# Designing an antibody Fv against a Clostridium ASCH domain-containing protein

The target is an ASCH domain-containing protein from Clostridium.

Target sequence: MVHTMRLQEKYFDLIRLNRKIIEVRLNDTKRKSLSINDIIIFFKMSNHSESIKVSVDKITKFSSFKCLLSQIDIKDLGISKKDKNVFLQELSSIYSSADEKQLGVLGIKFHILD

Starting Fv, numbered sequentially along each chain: VH: QVQLQQSDAELVKPGASVKISCKASGYTFTNYTMHWVKQKPEQGLEWIGYILPRNDITKYNEKFKGKATLTADKSSSTAYMQLNSLTSEDSAVYFCKMGGKPYWGQGTTLTVSS VL: DIVMTQSQKFMSTSLGNRVSVTCKASQNVLFFVAWFQQKPGQSPKTLIYSASKRHSGVPDRFTGSGSGTDFTLTINNVQSEDLAEYFCQQYLLVPQTFGGGTKLEIK

Co-folded model of the target and the binder:
Amino acid sequence: MVHTMRLQEKYFDLIRLNRKIIEVRLNDTKRKSLSINDIIIFFKMSNHSESIKVSVDKITKFSSFKCLLSQIDIKDLGISKKDKNVFLQELSSIYSSADEKQLGVLGIKFHILD
Amino acid sequence: QVQLQQSDAELVKPGASVKISCKASGYTFTNYTMHWVKQKPEQGLEWIGYILPRNDITKYNEKFKGKATLTADKSSSTAYMQLNSLTSEDSAVYFCKMGGKPYWGQGTTLTVSS
Amino acid sequence: DIVMTQSQKFMSTSLGNRVSVTCKASQNVLFFVAWFQQKPGQSPKTLIYSASKRHSGVPDRFTGSGSGTDFTLTINNVQSEDLAEYFCQQYLLVPQTFGGGTKLEIK
């Protein structure tokens, strides 16, 4: 199955450089359809002409973003350890804590194709 | 300049195994998938599978599971394909192919002779 | 599996003409199509990837077009060195699959 997802420019660029290999999302209705070996096409939020094709290697559910960050290698998200709290703050500006608690979160591990 | 240099032609008996090599140069070996393709004169081109040398993730065409095993050596920038339990149906030219902006190796002819 | 169909197995033309090699996918492959040239006794060479992007060193008389299911390789101003077989490939989904090929002959 083929999925599309948009990314902030900085995270898109980190995937292109092979420095980010895990994407984090709420386990919402759209994400519940993800399976191992599915194809994801990432686009920049501001520019649909650039894309990255990846194959899904692993999908892991966590109760919260904080729980996820305690269990994965944070450099696989493309961030440094000293930026962990800034990253959590960024996620809280995108996702409500009520949705996070009700739905849970996904770590989606992948590798670049093309 | 990207170059994929494959090992020499092989003449082998049925039931044997063979390991074909593909030495890559001119690009970052760990950043791109390496693909293998079978060509028989009357049957066209068949995709065998790929390996991502960064972490040894493989994908196989179901037709070649159990027949082909893909490996990579990061220190020598060399990909390998082992073919097992050879029969006359395995006689073909085998190509390695870089993923992404693809380049092809020169091909390795395998002849399985009774 | 996605079937890639090249309906013309043989094509014949004269120097300087325009020819178009077609390829049809059995399902939507977006723009994930490549075109290869193979001369007798040689390995394939990539002409086009991402449906329309020209590979390094490929003359601009080779153009790729299409998206979804219908794809075309166009050769303008055919030259004698264009005597070859031409293959399409989809690489959106595994197993990746190739067309059956189109042999171009030059009178």

Every structure and binding outcome described here is a computational prediction, not a measurement.

## Trial 1: heavy I57V, light L92P

In the starting design, heavy Ile57 (CDR-H2) rests against target His111, and light Leu92 (CDR-L3) against target Val2. The two substitutions are predicted to impair binding. The variant cannot be placed reliably on the target. Valine shortens one hydrophobic contact and proline constrains the loop bearing the other, so either could be responsible.

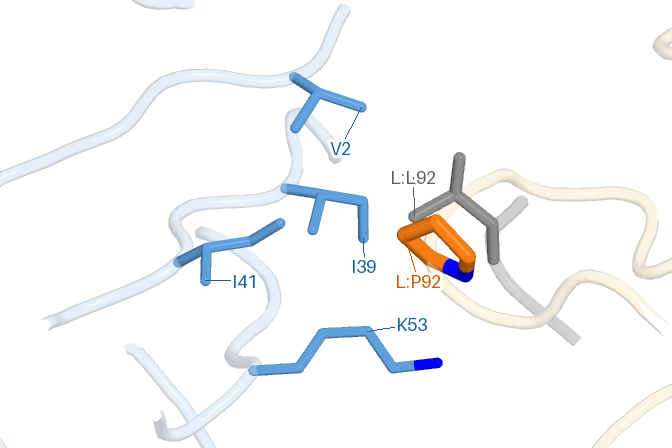
Light L92P near target Val2, Ile39, Ile41 and Lys53, with the old side chain gray, the new one orange and target residues blue. Each close-up shows one of several predicted models, with close polar atoms joined by dashes; the description keeps to bonds found in a majority of the models.

## Trial 2: heavy I57Y, light L92R

The same neighbors of target His111 and Val2 now become tyrosine and arginine. Predicted affinity falls, and the starting design remains the current lead. No dependable binding mode emerges. Arginine is a plausible mismatch for the nonpolar valine, although the bulkier tyrosine may also contribute.

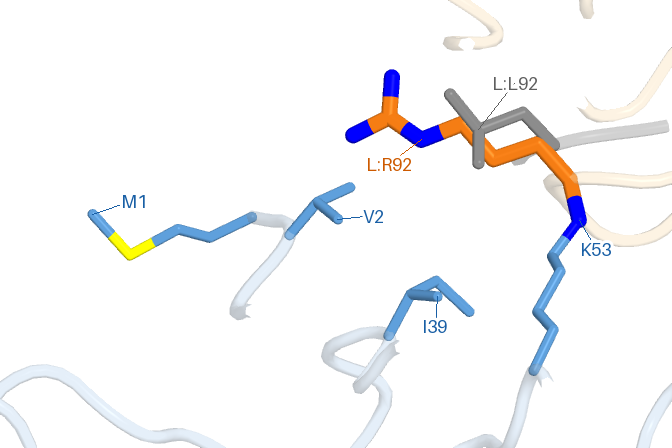
Light L92R with target Met1, Val2, Ile39 and Lys53.

## Trial 3: heavy N31D/Y32E/G99K/K101Y

In heavy CDR-H1, Asn31 grazes target Asn18 and Tyr32 has no consistent partner. In CDR-H3, Gly99 and Lys101 lightly touch target Asp114. The modelled interface improves, and this variant becomes the current lead.

Heavy Asp31 still grazes target Asn18, heavy Lys99 brushes target Leu113, and heavy Glu32 and Tyr101 make no lasting contact. Light Leu92, though unchanged, gains a hydrogen bond from its backbone to target Lys53. The Fv may be settling differently, but the contacts do not show which substitution matters.

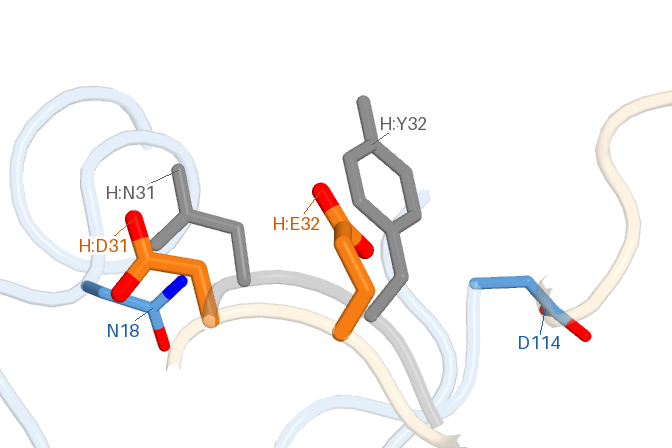
Heavy N31D/Y32E with target Asn18 and Asp114.

## Trial 4: heavy Y50H/L52V/R54P, light F31R

In CDR-H2, heavy Tyr50 hydrogen-bonds to target His111 and lies against Leu113, heavy Leu52 also contacts that histidine, and heavy Arg54 skims target Asn18. Light Phe31 (CDR-L1) just reaches target Ser51. The variant is expected to be a much weaker binder. Its position on the target is uncertain. Shrinking two residues around the histidine probably loosens the fit, though the proline and arginine cannot be excluded.

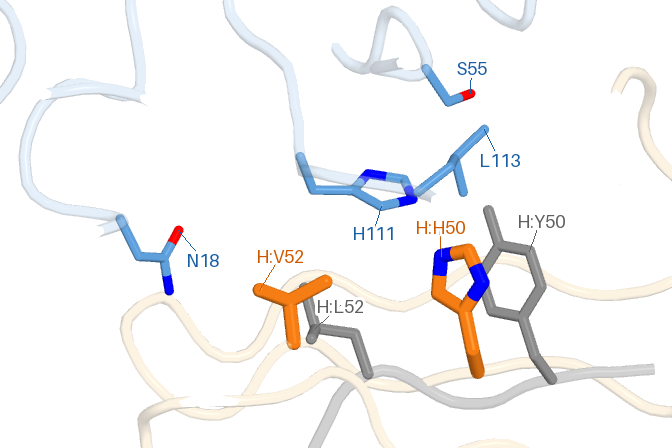
Heavy Y50H/L52V with target Asn18, Ser55, His111 and Leu113.

## Trial 5: heavy L52E, light F31L

Heavy Leu52 provides nonpolar contact with target His111, while light Phe31 only brushes target Ser51. Predicted affinity falls sharply, with no trustworthy complex to inspect. A glutamate might seem a fair partner for histidine, but histidine is often uncharged, and burying a carboxylate costs hydration. Loss of the light-chain ring is another possible cause.

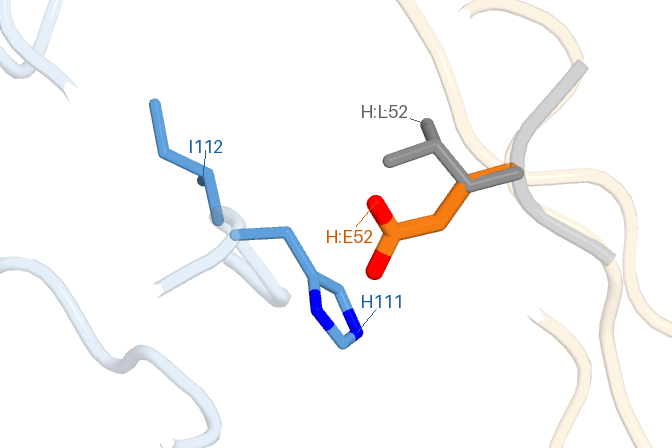
Heavy L52E, overlaid on the earlier design's pose, with target His111 and Ile112.

## Trial 6: heavy T33I/Y50H/K99V, light K53L

Heavy Thr33 (CDR-H1) lightly touches target Ile112 and Leu113, and heavy Lys99 grazes the same leucine. Heavy Tyr50 engages target His111 and Leu113, while light Lys53 (CDR-L2) skims target Ser49. Together the substitutions are predicted to be strongly deleterious. The model finds no convincing placement. Y50H removes the most substantial contacts and is the leading suspect, since histidine lacks tyrosine's reach.

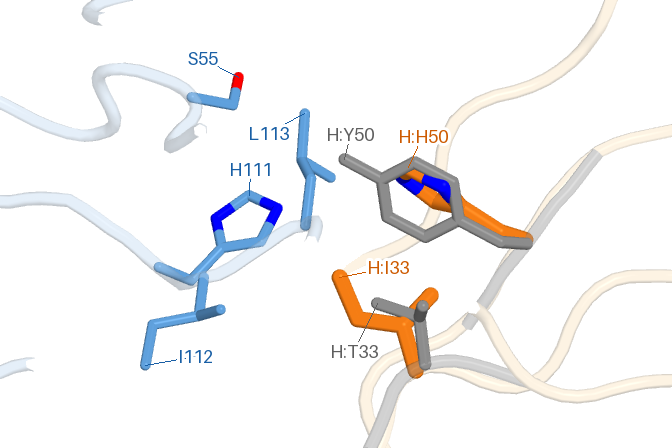
Heavy T33I/Y50H, overlaid on the earlier design's pose, with target Ser55, His111, Ile112 and Leu113.

## Trial 7: heavy Y50T/I57E/K99Y, light F31Y

Heavy Tyr50 and Ile57 both meet target His111. Heavy Lys99 and light Phe31 make marginal contacts with target Leu113 and Ser51, respectively. The modelled interface deteriorates greatly, leaving no reliable pose. Threonine keeps a hydroxyl but holds it much closer to the backbone, and glutamate puts charge where a hydrocarbon was. Both could disrupt the surroundings of the histidine.

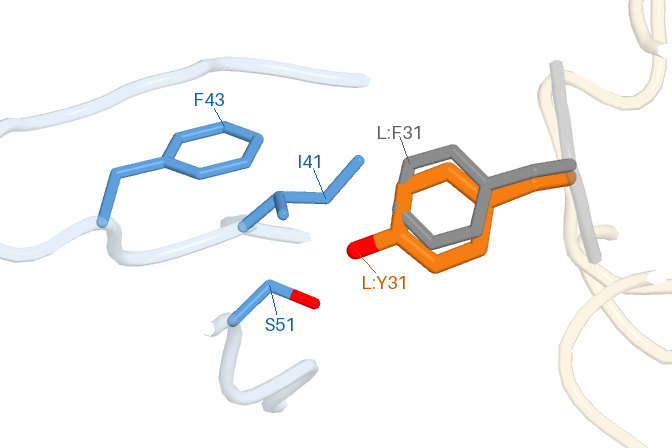
Light F31Y, overlaid on the earlier design's pose, with target Ile41, Phe43 and Ser51.

## Trial 8: heavy Y50S, light Y91H

Heavy Tyr50 contacts target His111 and Leu113. Light Tyr91 (CDR-L3) lies against target Asp114 and hydrogen-bonds through its backbone to target Lys53. Replacing both is predicted to impair binding severely. New contacts cannot be assigned with confidence. Each replacement can still form hydrogen bonds, which suggests that size and shape matter in at least one of these positions.

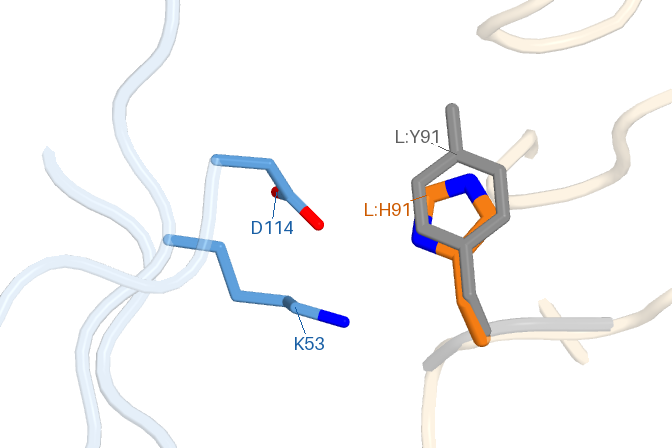
Light Y91H, overlaid on the earlier design's pose, with target Lys53 and Asp114.

## Trial 9: light L30Y/Y91R

Light Leu30 (CDR-L1) grazes target Ile41, and light Tyr91 meets target Lys53 and Asp114. This variant is expected to be a weaker binder than the current lead.

The new contacts nevertheless look attractive. Light Arg91 preserves both interactions and adds a salt bridge to target Asp114. Light Tyr30 and Leu92 settle against target Ile41, and heavy Lys99 against target Ile112 and Leu113. These gains leave the outcome unexplained. One possibility is that the salt bridge does not repay the loss of the aromatic ring.

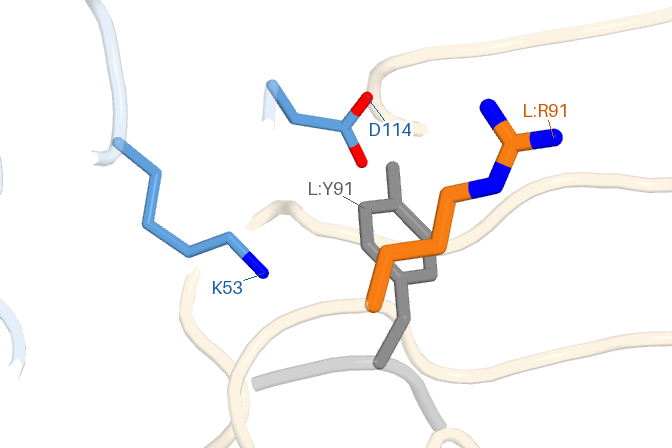
Light Y91R with target Lys53 and Asp114.

## Trial 10: heavy L52M/I57T, light F32R/Y91L

Heavy Leu52 and Ile57 flank target His111. Light Phe32 (CDR-L1) lies against target Ile41 and Lys53, and light Tyr91 contacts that lysine and Asp114. Predicted affinity drops steeply, and the binding mode is unresolved. Both chains are disturbed, but F32R stands out chemically because it brings a positive charge toward an isoleucine and a lysine.

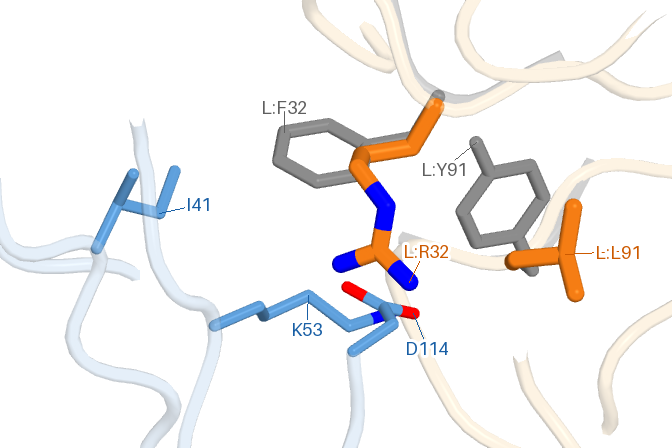
Light F32R/Y91L, overlaid on the earlier design's pose, with target Ile41, Lys53 and Asp114.

## Trial 11: heavy T33W, light L92P

Heavy Thr33 sits at the edge of target Ile112 and Leu113. Light Leu92 touches target Val2, and its backbone hydrogen-bonds to target Lys53. The pair is predicted to be highly deleterious. No credible complex results. Tryptophan may be too large for the space, while proline could distort the loop that supplies the hydrogen bond.

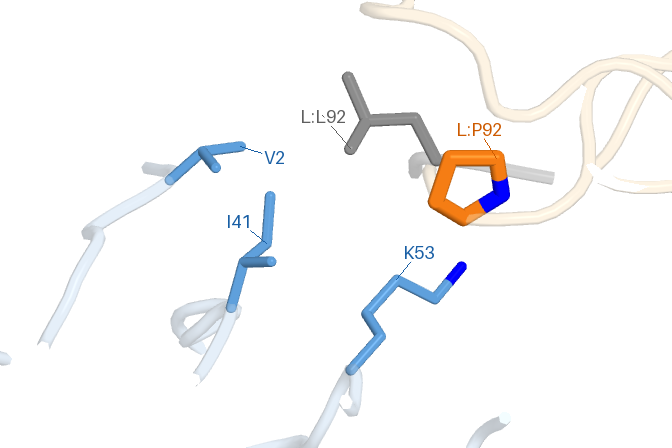
Light L92P, overlaid on the earlier design's pose, with target Val2, Ile41 and Lys53.

## Trial 12: heavy D31H, light Y91Q

Heavy Asp31 makes slight contact with target Asn18, whereas light Tyr91 engages target Lys53 and Asp114. The modelled interface deteriorates markedly, and the pose is too uncertain to interpret. A flexible glutamine may substitute poorly for the tyrosine ring, although losing the aspartate could also matter.

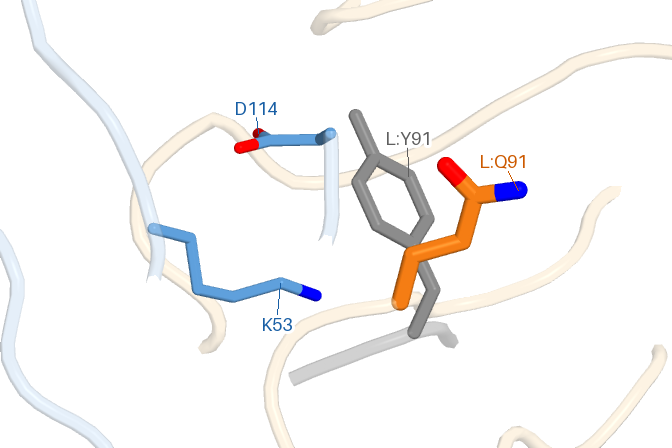
Light Y91Q with target Lys53 and Asp114.

## Trial 13: heavy I57T, light F32P

Heavy Ile57 rests on target His111, and light Phe32 spans target Ile41 and Lys53. The result is expected to be a far weaker binder. It has no well-defined position on the target. Both substitutions remove nonpolar surface from established contacts, and proline may additionally reshape CDR-L1.

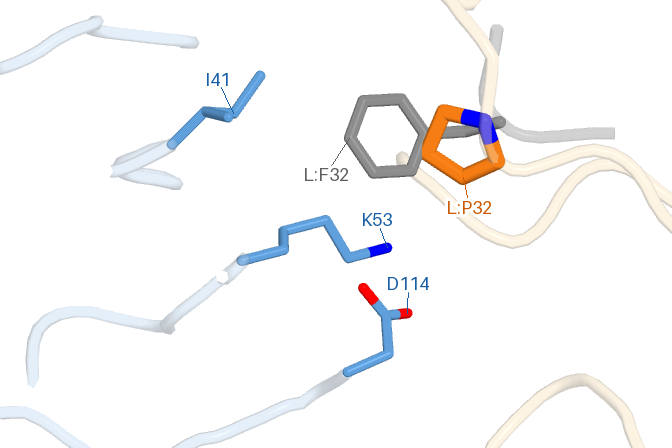
Light F32P, overlaid on the earlier design's pose, with target Ile41, Lys53 and Asp114.

## Trial 14: heavy T33V, light Q96D

Heavy Thr33 lightly touches target Ile112 and Leu113, while light Gln96 (CDR-L3) has no persistent target contact. Predicted affinity rises, and both substitutions join the current lead.

Heavy Val33 keeps those slight contacts and also brushes target His111. Elsewhere, the heavy Asp31 backbone hydrogen-bonds to target Asn18, and light Lys53 to the backbone of target Ser49. Valine swaps threonine's hydroxyl for a methyl at nearly the same size, which may suit these nonpolar neighbors better than the bulkier isoleucine or tryptophan. Light Asp96 remains out of steady contact, but an indirect contribution is possible.

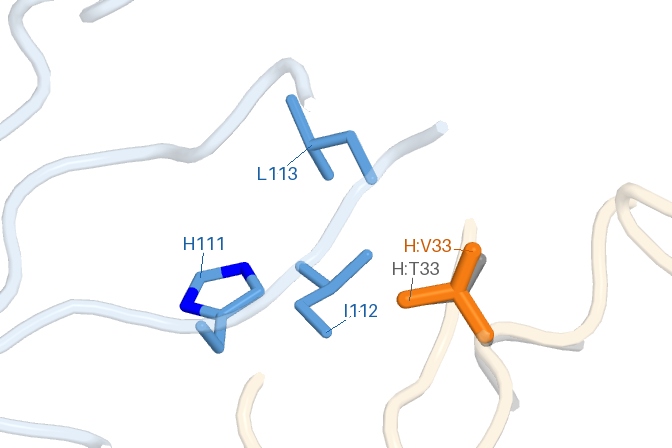
Heavy T33V with target His111, Ile112 and Leu113.

## Trial 15: light Y91L/L92Y

This exchange swaps two adjacent residues. Light Tyr91 contacts target Asp114, light Leu92 contacts target Val2, and both backbones hydrogen-bond to target Lys53. The swap is predicted to impair binding greatly.

Light Leu91 retains its hydrogen bond but loses target Asp114. Light Tyr92 touches target Val2 and Ile41 but gives up its bond to the lysine. The added hydrophobic contact apparently cannot offset these losses.

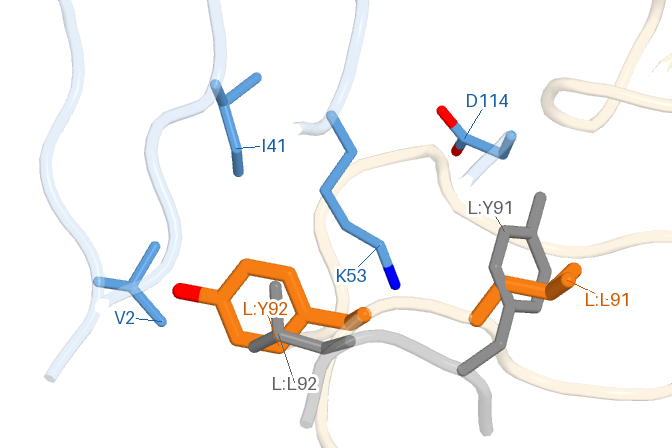
Light Y91L/L92Y with target Val2, Ile41, Lys53 and Asp114.

## Trial 16: heavy P102G, light H55F

Neither heavy Pro102 (CDR-H3) nor light His55 (CDR-L2) touches the target consistently. Their replacement is predicted to be beneficial, making this variant the current lead. The new residues also lack steady target contacts, so direct interactions do not account for the gain. Glycine may let CDR-H3 relax, or phenylalanine may improve packing within the Fv.

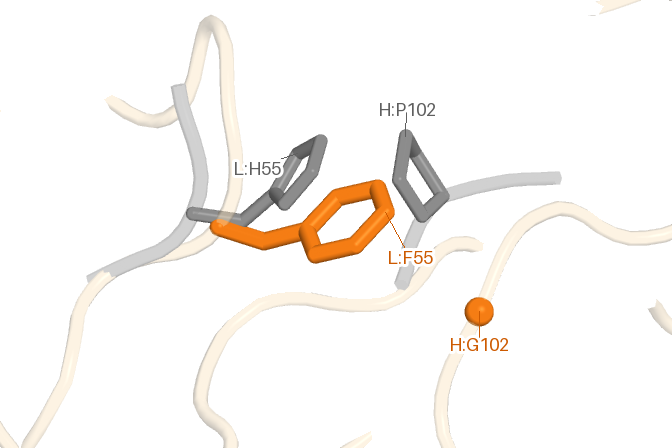
Heavy P102G and light H55F, with the old binder overlaid on the new pose and no target residue near enough to draw.

## Trial 17: light F32Y/L92R

Light Phe32 lies against target Ile41 and Lys53. Light Leu92 touches target Val2 and bonds through its backbone to the same lysine. Predicted affinity falls substantially, and no dependable pose remains. Arginine could be unwelcome beside both the valine and the lysine. Its presence prevents any separate judgment of the tyrosine's added hydroxyl.

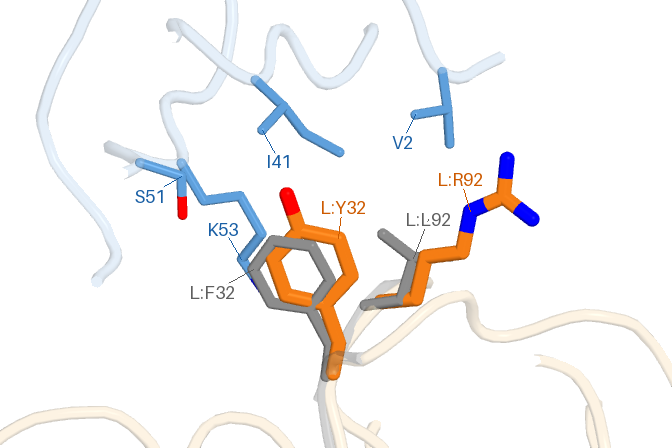
Light F32Y/L92R, overlaid on the earlier design's pose, with target Val2, Ile41, Ser51 and Lys53.

## Trial 18: heavy D31E/Y50Q/I57V, light L30F

Heavy Asp31 now rests against target Asn18 and bonds to it through its backbone. Heavy Tyr50 and Ile57 meet target His111, the tyrosine also reaching Leu113, and light Leu30 grazes target Ile41. The modelled interface deteriorates severely. The variant cannot be positioned with confidence. Loss of the tyrosine ring is again a likely contributor, though the other substitutions may share the cost.

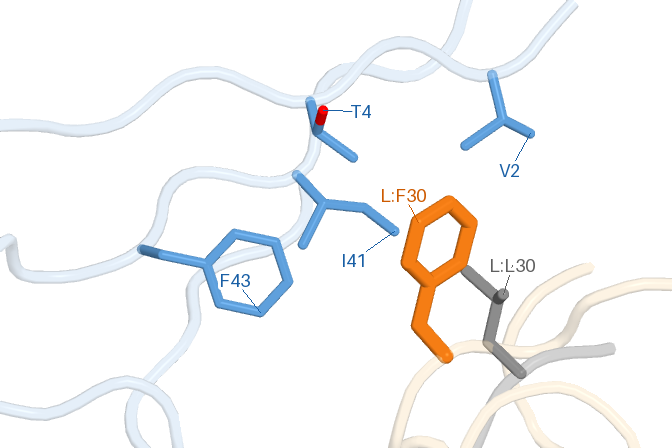
Light L30F with target Val2, Thr4, Ile41 and Phe43.

## The resulting design

The best design comes from trial 16 and carries heavy N31D/Y32E/T33V/G99K/K101Y/P102G and light H55F/Q96D. It is expected to be a much stronger binder than the starting Fv, and its interface is modelled with moderate confidence.

Final sequence: VH: QVQLQQSDAELVKPGASVKISCKASGYTFTDEVMHWVKQKPEQGLEWIGYILPRNDITKYNEKFKGKATLTADKSSSTAYMQLNSLTSEDSAVYFCKMKGYGYWGQGTTLTVSS VL: DIVMTQSQKFMSTSLGNRVSVTCKASQNVLFFVAWFQQKPGQSPKTLIYSASKRFSGVPDRFTGSGSGTDFTLTINNVQSEDLAEYFCQQYLLVPDTFGGGTKLEIK

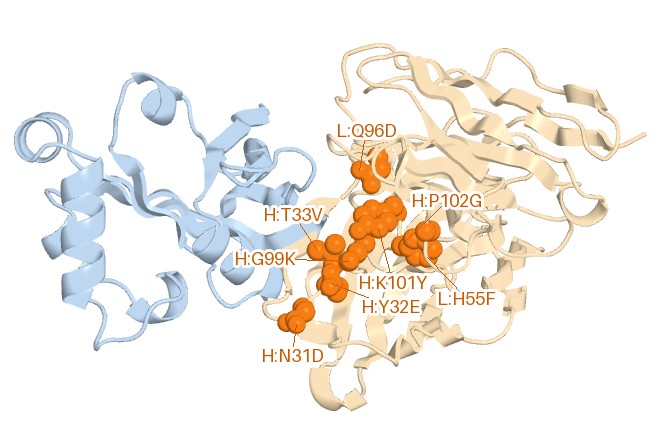
The final complex, with the target pale blue, the binder pale orange and side chains that differ from the start shown as orange spheres.

## What this target wants from a binder

The predictions favor preserving two groups of contacts on a site made mostly of strands. On the heavy chain, Tyr50 supplies a ring and a hydrogen bond at target His111 and Leu113. Aliphatic Leu52 and Ile57 adjoin the histidine, and compact Val33 meets the leucine. Heavy Gly100 and Tyr101 engage target Asp114 through a backbone hydrogen bond and packing, respectively.

On the light chain, the models favor aromatic Phe32 against target Ile41 and Lys53, and Tyr91 against target Asp114. Light Leu92 and Leu93 cover target Val2, with the latter reaching Ile39, while light Phe31 meets target Phe43. The backbones of light Tyr91 and Leu92 hydrogen-bond to target Lys53. Further hydrogen bonds link heavy Asp31, heavy Lys59 and light Lys53 to target Asn18, Ser55 and Ser49, respectively.

The predictions disfavor replacing heavy Tyr50 or light Tyr91, even for a salt bridge, and putting charge or proline into the hydrophobic contacts. The gains instead come from changes at weakly contacting or noncontacting positions. Since every trial combines substitutions, these preferences for individual residues remain inferences.